Antibody Fv against an ACT domain-containing protein: record of sequential edits

The target was an ACT domain-containing protein from Aerococcaceae, and the binder was an antibody Fv made of a VH and a VL chain. Structures and binding outcomes alike were computed with a structure prediction model; nothing here was measured.

Target sequence: MKAFISVSGKDRVGILASVSTLCQQYNANILDVSQTILDDYFTMGMLVSIDQLSASFSDFQDALQTKISDMQIHVMHEDSFTAMQRI

Starting design, VH and VL: VH: QVQLQQPGAELVKPGASVKLSCKASGYTFTIYEMNWVKQRPGQGLEWIGNIYPGVGLANYNERFKSKATLTVDTSSSTAYMQLSSLTSDDSAVYYCARDGKFTLTLEYWGQGTLVTVSA VL: EIVMTQAAPSVPVTPGESVSISCRSSKSLENFYGILLLYWFLQRPGQSPQLLIYRATKRASGVPDRFSGSGSGTAFTLRISRVEAEDVGVYYCLQDLTGLLTFGAGTKLELK

Modelled complex:
């Protein structure tokens, strides 16, 4: 099982480090990362494995949204984005 | 059983540098950020900065950017803060503090190291 | 930088009374998801700071229910009902909205 994490907001130091640290805390294995800075705006997509997630999916999402609170963070379960790709 | 061990005191001379240690135990050192906090005698708390031990990336309060350098040694689970060009204004207690699970900010604190800068 | 203001440097109290401690921020501490990134700490004499309240209203583990937090936006209050002698110390608010942490100057709770 996988999840897609999207992060966007005003660029600053340490965004990738903080998200990656939370992934390690919750045992979400990072599979791929793509990031871009457009003007002052940071965007990142991250694919993670959640097979061994050490908490509920909702707790993982809440932790990301609480810890990186200066950004828009969306966490999408594989079932959600797989269903969207079929359309 | 999270523990952060700091030396009780350091006596240093003006103009010198000091390297303060914070030895962590009871958790996986590399997956929690470590924070440093200054408290001058009879005064409030000031956040100095943090470090992500897994990658060694540090962030600083602008007021401390030229004063403090944060590092880690992951093999000994120890965080370090070096304070440079010491003056009497640097005489304070310096705490290390770790965040808790579920984003509890600064849940675990060391006992602090009293730094005394005197001629 | 987000400035945290605790207007009262000290509050005298008689044991058994209730007291409120105020904290204001220079910017709203509410994130995109409505989470308030405001924290309260107690530092008892001779001790390290202790986390009391996280996310403005939630008690940390082991904190008695006579401590409660409230507020929104830029104005926050810590209420202590039925103050006990062990509650003496300095209370600090802290913001963690941006990851660059800022403490208030502290409010000392003193027994009359």
């Amino acid at each position: 099982m996988k999840a897609f994490i999207s992060v966007s907001g005003k660029d600053r130091v340490g965004i990738l480090a903080s998200v990656s640290t939370l992934c390690q805390q919750y045992n979400a294995n990072i599979l791929d990362v793509s990031q871009t800075i457009l003007d002052d705006y940071f965007t990142m997509g991250m694919l993670v494995s959640i097979d061994q997630l050490s908490a509920s999916f909702s707790d993982f999402q809440d932790a990301l949204q609480t810890k990186i609170s200066d950004m828009q963070i969306h966490v999408m379960h594989e079932d959600s984005f797989t269903a969207m790709q079929r359309i | 059983q999270v523990q952060l061990q700091q030396p009780g005191a350091e006596l240093v001379k003006p103009g010198a540098s000091v390297k303060l240690s914070c030895k962590a135990s009871g958790y996986t050192f590399t997956i929690y950020e470590m924070n440093w906090v200054k408290q001058r005698p009879g005064q409030g708390l000031e956040w100095i900065g943090n470090i992500y031990p897994g990658v060694g990336l540090a962030n600083y309060n602008e007021r401390f950017k030229s004063k403090a350098t944060l590092t880690v040694d992951t093999s000994s689970s120890t965080a370090y803060m070096q304070l440079s060009s010491l003056t009497s204004d640097d005489s304070a207690v310096y705490y290390c503090a770790r965040d808790g699970k579920f984003t509890l900010t600064l849940e675990y604190w060391g006992q602090g190291t009293l730094v005394t800068v005197s001629a | 930088e987000i400035v945290m203001t605790q207007a009262a440097p000290s509050v005298p109290v008689t044991p058994g009374e209730s007291v409120s401690i105020s904290c204001r921020s220079s910017k709203s501490l509410e994130n995109f998801y409505g989470i308030l990134l405001l924290y309260w700490f107690l530092q008892r004499p001779g001790q390290s700071p202790q986390l009391l309240i996280y996310r403005a209203t939630k008690r940390a583990s082991g904190v008695p229910d006579r401590f409660s937090g409230s507020g929104s936006g830029t104005a926050f209050t810590l209420r202590i009902s039925r103050v006990e002698a062990e509650d003496v110390g300095v209370y600090y608010c802290l913001q963690d909205l941006t990851g660059l942490l800022t403490f208030g100057a502290g409010t000392k709770l003193e027994l009359k």

Residues were numbered sequentially along each chain. The site on the target comprised two helical stretches, Ala17 to Tyr26 and Asp59 to Lys67, with the loop Ile68 to Met71 and the strand Gln72 to His74 beside them. In the starting design, VH covered the first stretch: Tyr52 lay against target Ala17, Ser18 and Thr21, and Tyr32 against target Gln25. VH Glu33 and Asp99 formed salt bridges with target Lys67. VL covered the second stretch and the loop and strand after it, mainly through CDR-L1, with Arg55 of CDR-L2 paired to target Asp62. Each trial below was made on the best design so far and compared with it.

Trial 1. The edit was L104Q in VH, in CDR-H3. The L104Q variant was predicted to bind the target more tightly than the starting design, and it became the best design so far. Neither the old Leu104 nor the new Gln104 held a steady contact with the target. Elsewhere, VL Phe32 gained packing on target Asp70, while VL Arg55 lost a hydrogen bond to target Thr66. These small exchanges did not explain the gain.

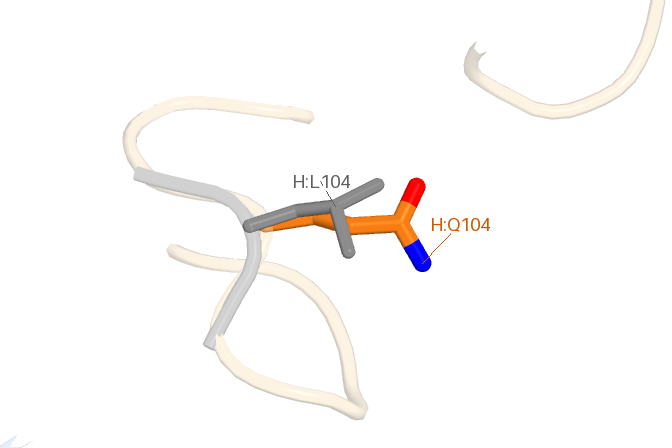
Close-up of VH L104Q, old side chain gray and new one orange, with no target residue (blue) near enough to be drawn. Here and below, any dashes link polar atoms that lie close in one sampled model; some don't hold up in repeat predictions, and the text doesn't count them.

Trial 2. The edit was N31L in VL, in CDR-L1. Summary line: N31L and binding to the target. Predicted direction: downward, by a large margin. The best design so far was kept. Asn31 had used its side chain to hydrogen-bond the backbone of target Gln65, and it also packed on target Ser69. With Leu31 the model could not place the binder confidently, so no new contacts could be read. A likely reason is that leucine, being nonpolar, cannot replace that hydrogen bond.

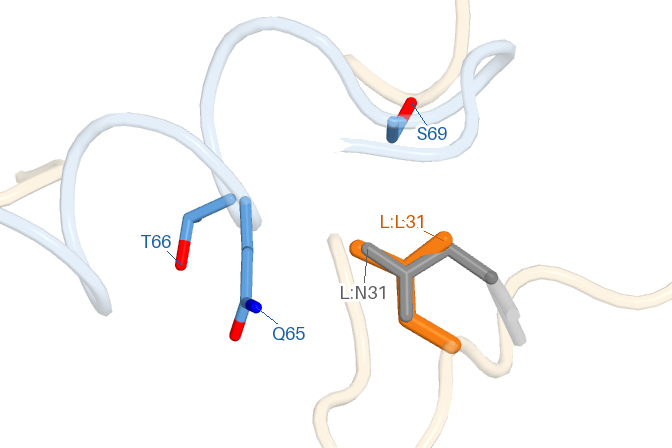
Close-up of VL N31L, laid onto the earlier design's pose, with target Gln65, Thr66 and Ser69.

Trial 3. The edit was G54S in VH, in CDR-H2. Regarding the target, the G54S variant was predicted to be about as good a binder as the best design so far, which was left unchanged. Neither Gly54 nor Ser54 had a steady contact with the target. Around them, VH Tyr52 lost a hydrogen bond to target Ser18, and VL Phe32 lost its packing on target Asp70 and Met71, while VL Leu37 gained packing on target Thr66. The small serine was apparently tolerated because the position faced no target residue closely.

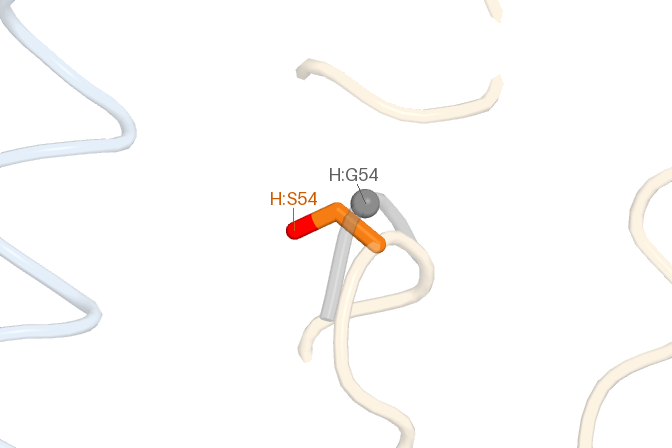
Close-up of VH G54S, with no target residue near enough to be drawn.

Trial 4. Two edits were made together in VH: E33D + Y52R. The pair was predicted to render the binder much less potent at binding the target than the best design so far, which was retained. Glu33 had formed a salt bridge with target Lys67, and Tyr52 had packed on target Ala17, Ser18 and Thr21 with a hydrogen bond to Ser18. The variant had no reliable predicted placement. Aspartate keeps the negative charge but is shorter, and arginine puts a positive charge where an aromatic ring had been; either change could have done the harm, and this trial could not separate them.

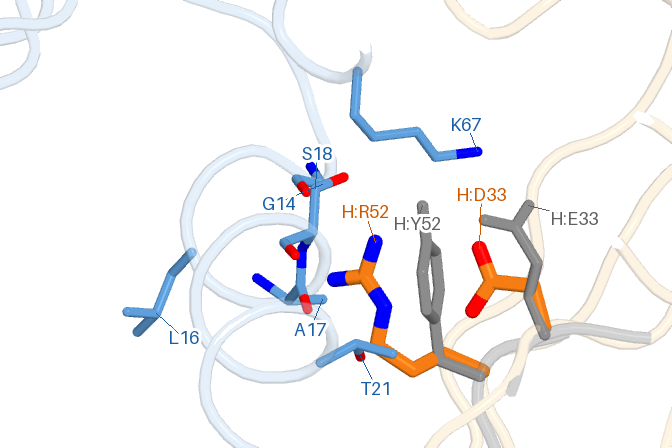
Close-up of VH E33D + Y52R, laid onto the earlier design's pose, with target Gly14, Leu16, Ala17, Ser18, Thr21 and Lys67.

Trial 5. The edit was Y33N in VL, in CDR-L1. The Y33N variant was predicted to bind the target about as well as the best design so far, which stayed in place. Tyr33 had packed on target Gln65 and hydrogen-bonded the backbone of target Ile73. Asn33 kept both contacts and added hydrogen bonds to the backbone of target Gln65, Ile68 and Met71. On the VH side, Tyr52 lost its packing and hydrogen bond to target Ser18. The smaller asparagine probably held its ground because it is still polar and can hydrogen-bond.

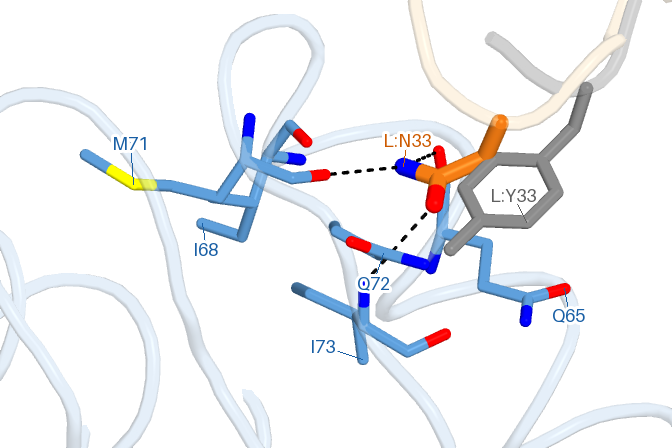
Close-up of VL Y33N, with target Gln65, Ile68, Met71, Gln72 and Ile73.

Trial 6. The edit was I35Y in VL, in CDR-L1. Summary line: I35Y and binding to the target. Predicted direction: none to speak of. The best design so far was not replaced. Ile35 had packed on target Thr66. Tyr35 packed on target Asp62 and Thr66 and hydrogen-bonded Asp62, but VL Arg55 lost its salt bridge with that same Asp62. The new contact may simply have been offset by the lost one.

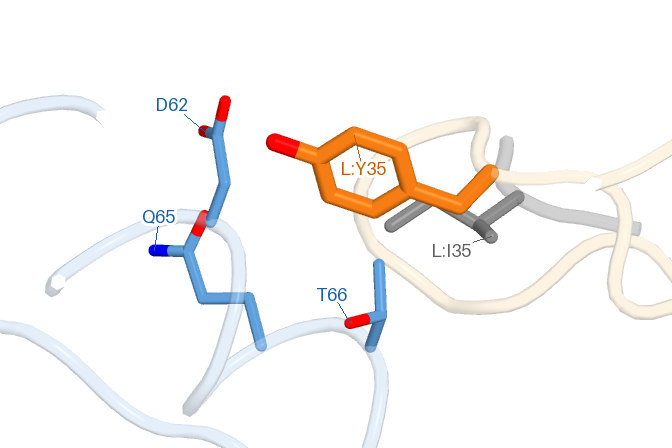
Close-up of VL I35Y, with target Asp62, Gln65 and Thr66.

Trial 7. The edit was I35K, at the same VL position. Regarding the target, the I35K variant was predicted to be a better binder than the best design so far, and it took that place. Lys35 gave up the packing of Ile35 on target Thr66 and formed a salt bridge with target Asp62. VH Phe102 gained a hydrogen bond from its backbone to target Tyr26, while VH Tyr52 lost its hydrogen bond to target Ser18. The favorable pairing of opposite charges at Asp62 probably accounted for the gain.

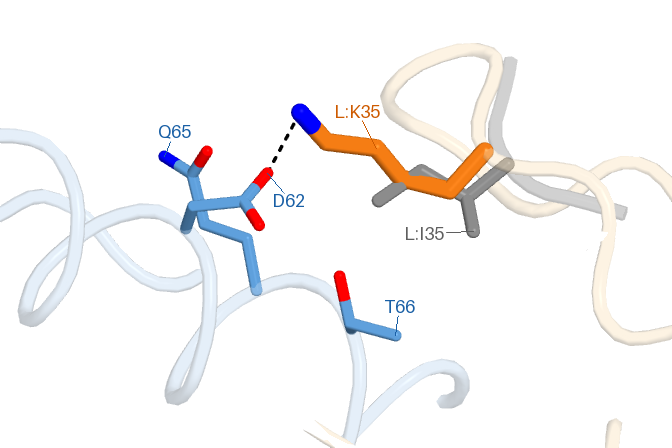
Close-up of VL I35K, with target Asp62, Gln65 and Thr66.

Trial 8. Two edits were made together: Y52F in VH and G99N in VL. Y52F + G99N was predicted to render the binder more potent at binding the target than the best design so far, and both edits were carried forward. Tyr52 had packed on target Ser18 and Thr21; Phe52 packed on those two and on Ala17. Gly99, in CDR-L3, had no steady contact, whereas Asn99 packed on target Arg12. Both changes added contact, so the gain could not be assigned to either one.

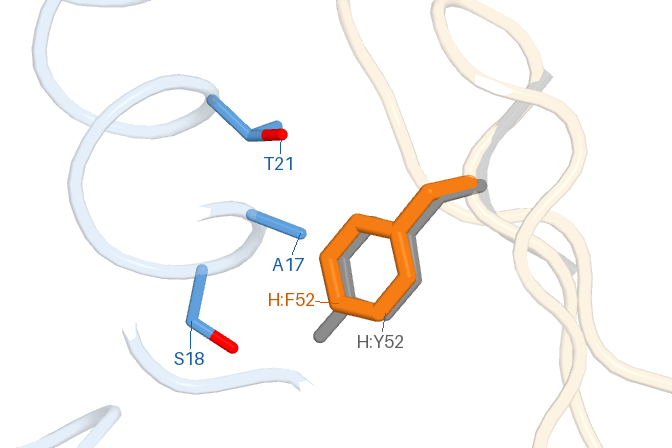
Close-up of VH Y52F, with target Ala17, Ser18 and Thr21.

Trial 9. The edit was K35D in VL. The K35D variant was predicted to bind the target far less tightly than the best design so far, which was kept. Lys35 had packed on target Asp62 and formed a salt bridge with it. With Asp35, no dependable placement was predicted. Two negative charges facing each other would be expected to repel, which is the likeliest reason.

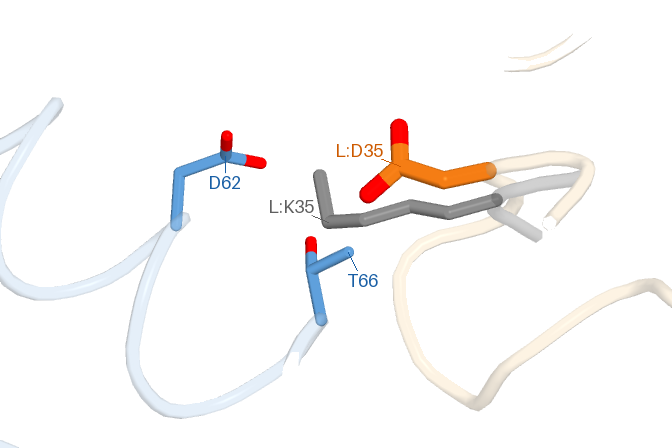
Close-up of VL K35D, laid onto the earlier design's pose, with target Asp62 and Thr66.

Trial 10. The edit was K35G, again at VL position 35. Summary line: K35G and binding to the target. Predicted direction: downward. The best design so far kept Lys35. Gly35 had no steady contact with the target, so the packing and salt bridge with target Asp62 were gone. VL Asn31 also lost a hydrogen bond to target Ser69, though the backbone of VL Leu97 gained one to the same residue. The loss probably reflected the missing charged side chain.

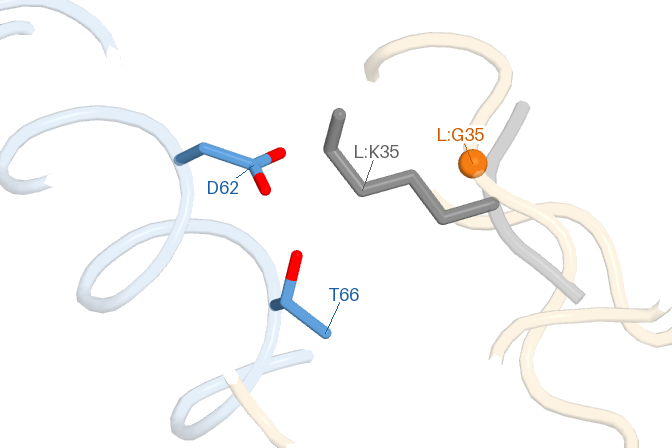
Close-up of VL K35G, with target Asp62 and Thr66.

Trial 11. The edit was F52W in VH. Regarding the target, the F52W variant was predicted to be a far worse binder than the best design so far, which was retained. Phe52 had packed on target Ala17, Ser18 and Thr21; Trp52 kept Ser18 and Thr21 but not Ala17. In VL, Asn31 lost its hydrogen bonds to target Ser69 and to the backbone of target Gln65, and Arg55 lost its packing on target Thr66. Tryptophan may have been too large for this spot, at a cost that reached the VL contacts.

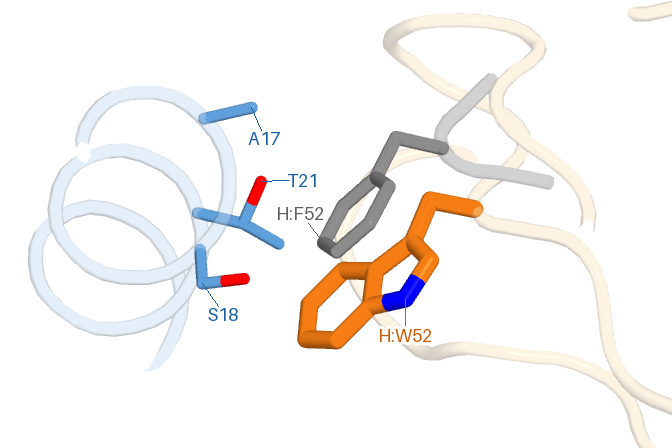
Close-up of VH F52W, with target Ala17, Ser18 and Thr21.

Trial 12. The edit was Y33F in VL. Y33F was predicted to render the binder far less potent at binding the target than the best design so far, which did not change. Phe33 packed on target Gln65 and Ile73, but the hydrogen bond from Tyr33 to the backbone of Ile73 was lost. VL Lys35 gained packing on target Gln65. The edit removes only a hydroxyl group, so the lost hydrogen bond is the likeliest cause.

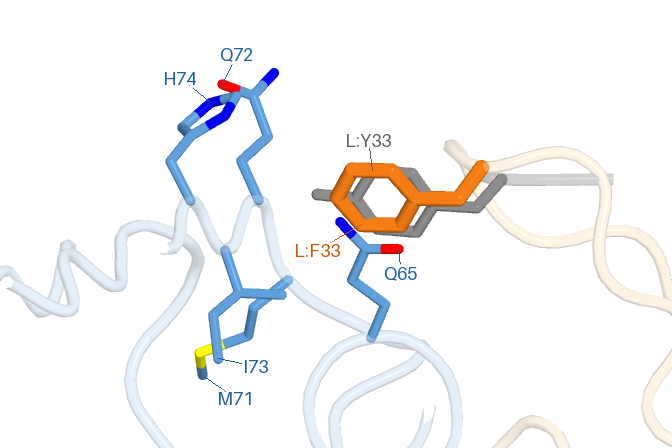
Close-up of VL Y33F, with target Gln65, Met71, Gln72, Ile73 and His74.

Trial 13. The edit was Y32I in VH, in CDR-H1. The Y32I variant was predicted to bind the target less tightly than the best design so far, which stayed as it was. Tyr32 had packed on target Gln25. Ile32 made only faint contact with target Thr21 and Gln25. Isoleucine is smaller and lacks the aromatic ring, which probably left this part of the helix less well covered.

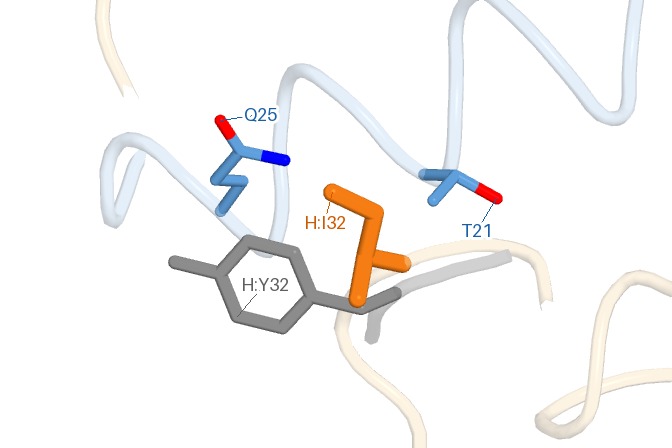
Close-up of VH Y32I, with target Thr21 and Gln25.

Trial 14. The edit was L37I in VL, in CDR-L1. Summary line: L37I and binding to the target. Predicted direction: upward. The variant became the best design so far. Leu37 had only grazed target Thr66 and Ser69, whereas Ile37 packed properly on Thr66. The two side chains are equally greasy and similar in size, so the difference probably lay in their shape.

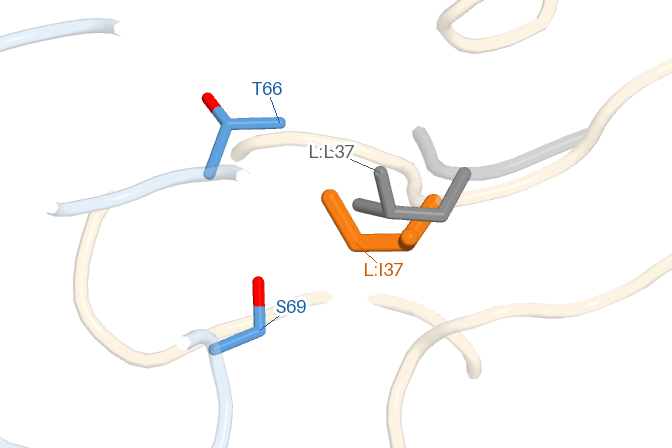
Close-up of VL L37I, with target Thr66 and Ser69.

Trial 15. Two edits were made together: L106P in VH and Y33R in VL. Regarding the target, the L106P + Y33R variant was predicted to be a better binder than the best design so far, and it replaced it. Neither Leu106 nor Pro106 had a steady contact. Arg33 gave up the hydrogen bond to the backbone of target Ile73, but it packed on Gln65 and Ile73 and hydrogen-bonded target His74. VH Lys101 gained packing on target Tyr26, a hydrogen bond from its backbone to Tyr26, and another to target Ser54; VH Thr103 lost its packing on target Thr66. Arginine's long polar side chain may have helped, but the two edits were not tested apart.

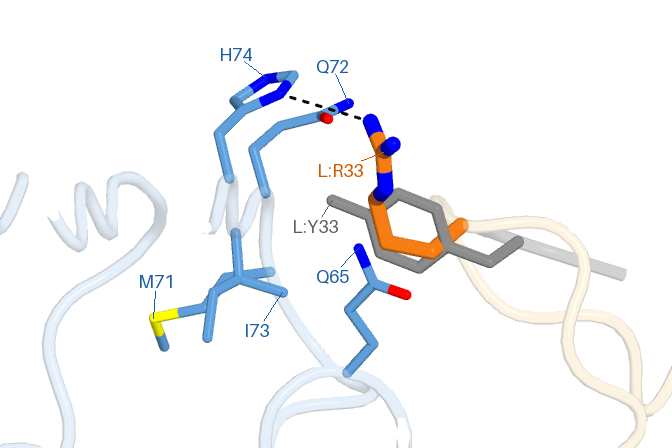
Close-up of VL Y33R, with target Gln65, Met71, Gln72, Ile73 and His74.

The variant from trial 15 was the overall best, predicted to bind far better than the starting design. It carried L104Q, Y52F and L106P in VH, and Y33R, I35K, L37I and G99N in VL.

Final design, VH and VL: VH: QVQLQQPGAELVKPGASVKLSCKASGYTFTIYEMNWVKQRPGQGLEWIGNIFPGVGLANYNERFKSKATLTVDTSSSTAYMQLSSLTSDDSAVYYCARDGKFTQTPEYWGQGTLVTVSA VL: EIVMTQAAPSVPVTPGESVSISCRSSKSLENFRGKLILYWFLQRPGQSPQLLIYRATKRASGVPDRFSGSGSGTAFTLRISRVEAEDVGVYYCLQDLTNLLTFGAGTKLELK

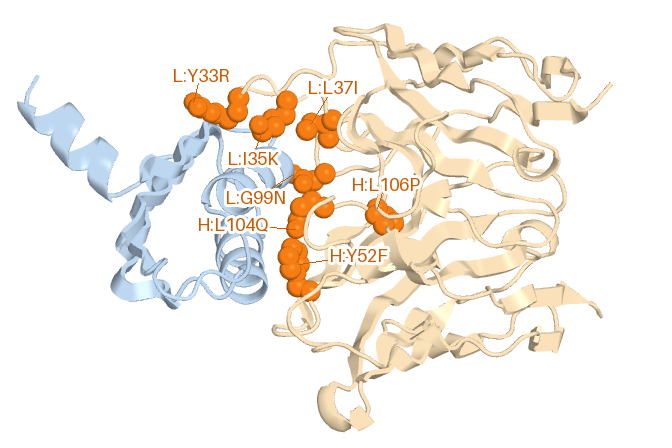
The whole final complex, target pale blue and binder pale orange, with the side chains that differ from the start as orange spheres.

What this target wants from a binder, as far as the predictions go, is a snug aromatic VH surface on the first helix and a polar, well-matched VL surface on the second. At VH position 52 they favor a mid-sized aromatic ring against target Ala17, Ser18 and Thr21: tryptophan fared far worse, and arginine appeared in a pair that failed. Phenylalanine's edge over tyrosine is unproven, since it arrived with VL G99N. VH position 32 favors tyrosine over isoleucine against target Gln25. VH Glu33 is best left in place for its salt bridge with target Lys67, although its shorter replacement was tried only alongside Y52R.

In VL, position 35 favors a positive charge facing target Asp62; isoleucine and tyrosine were serviceable, glycine was worse and aspartate far worse. Position 33 favors a side chain that can hydrogen-bond: tyrosine and asparagine were about equal, arginine came in with a winning pair, and phenylalanine lost heavily. Asn31 is worth keeping for its bond to the backbone of target Gln65, and position 37 favors isoleucine over leucine against target Thr66. The things to avoid are a negative charge near Asp62, excess bulk at VH position 52, and greasy replacements where VL hydrogen-bonds the target's backbone.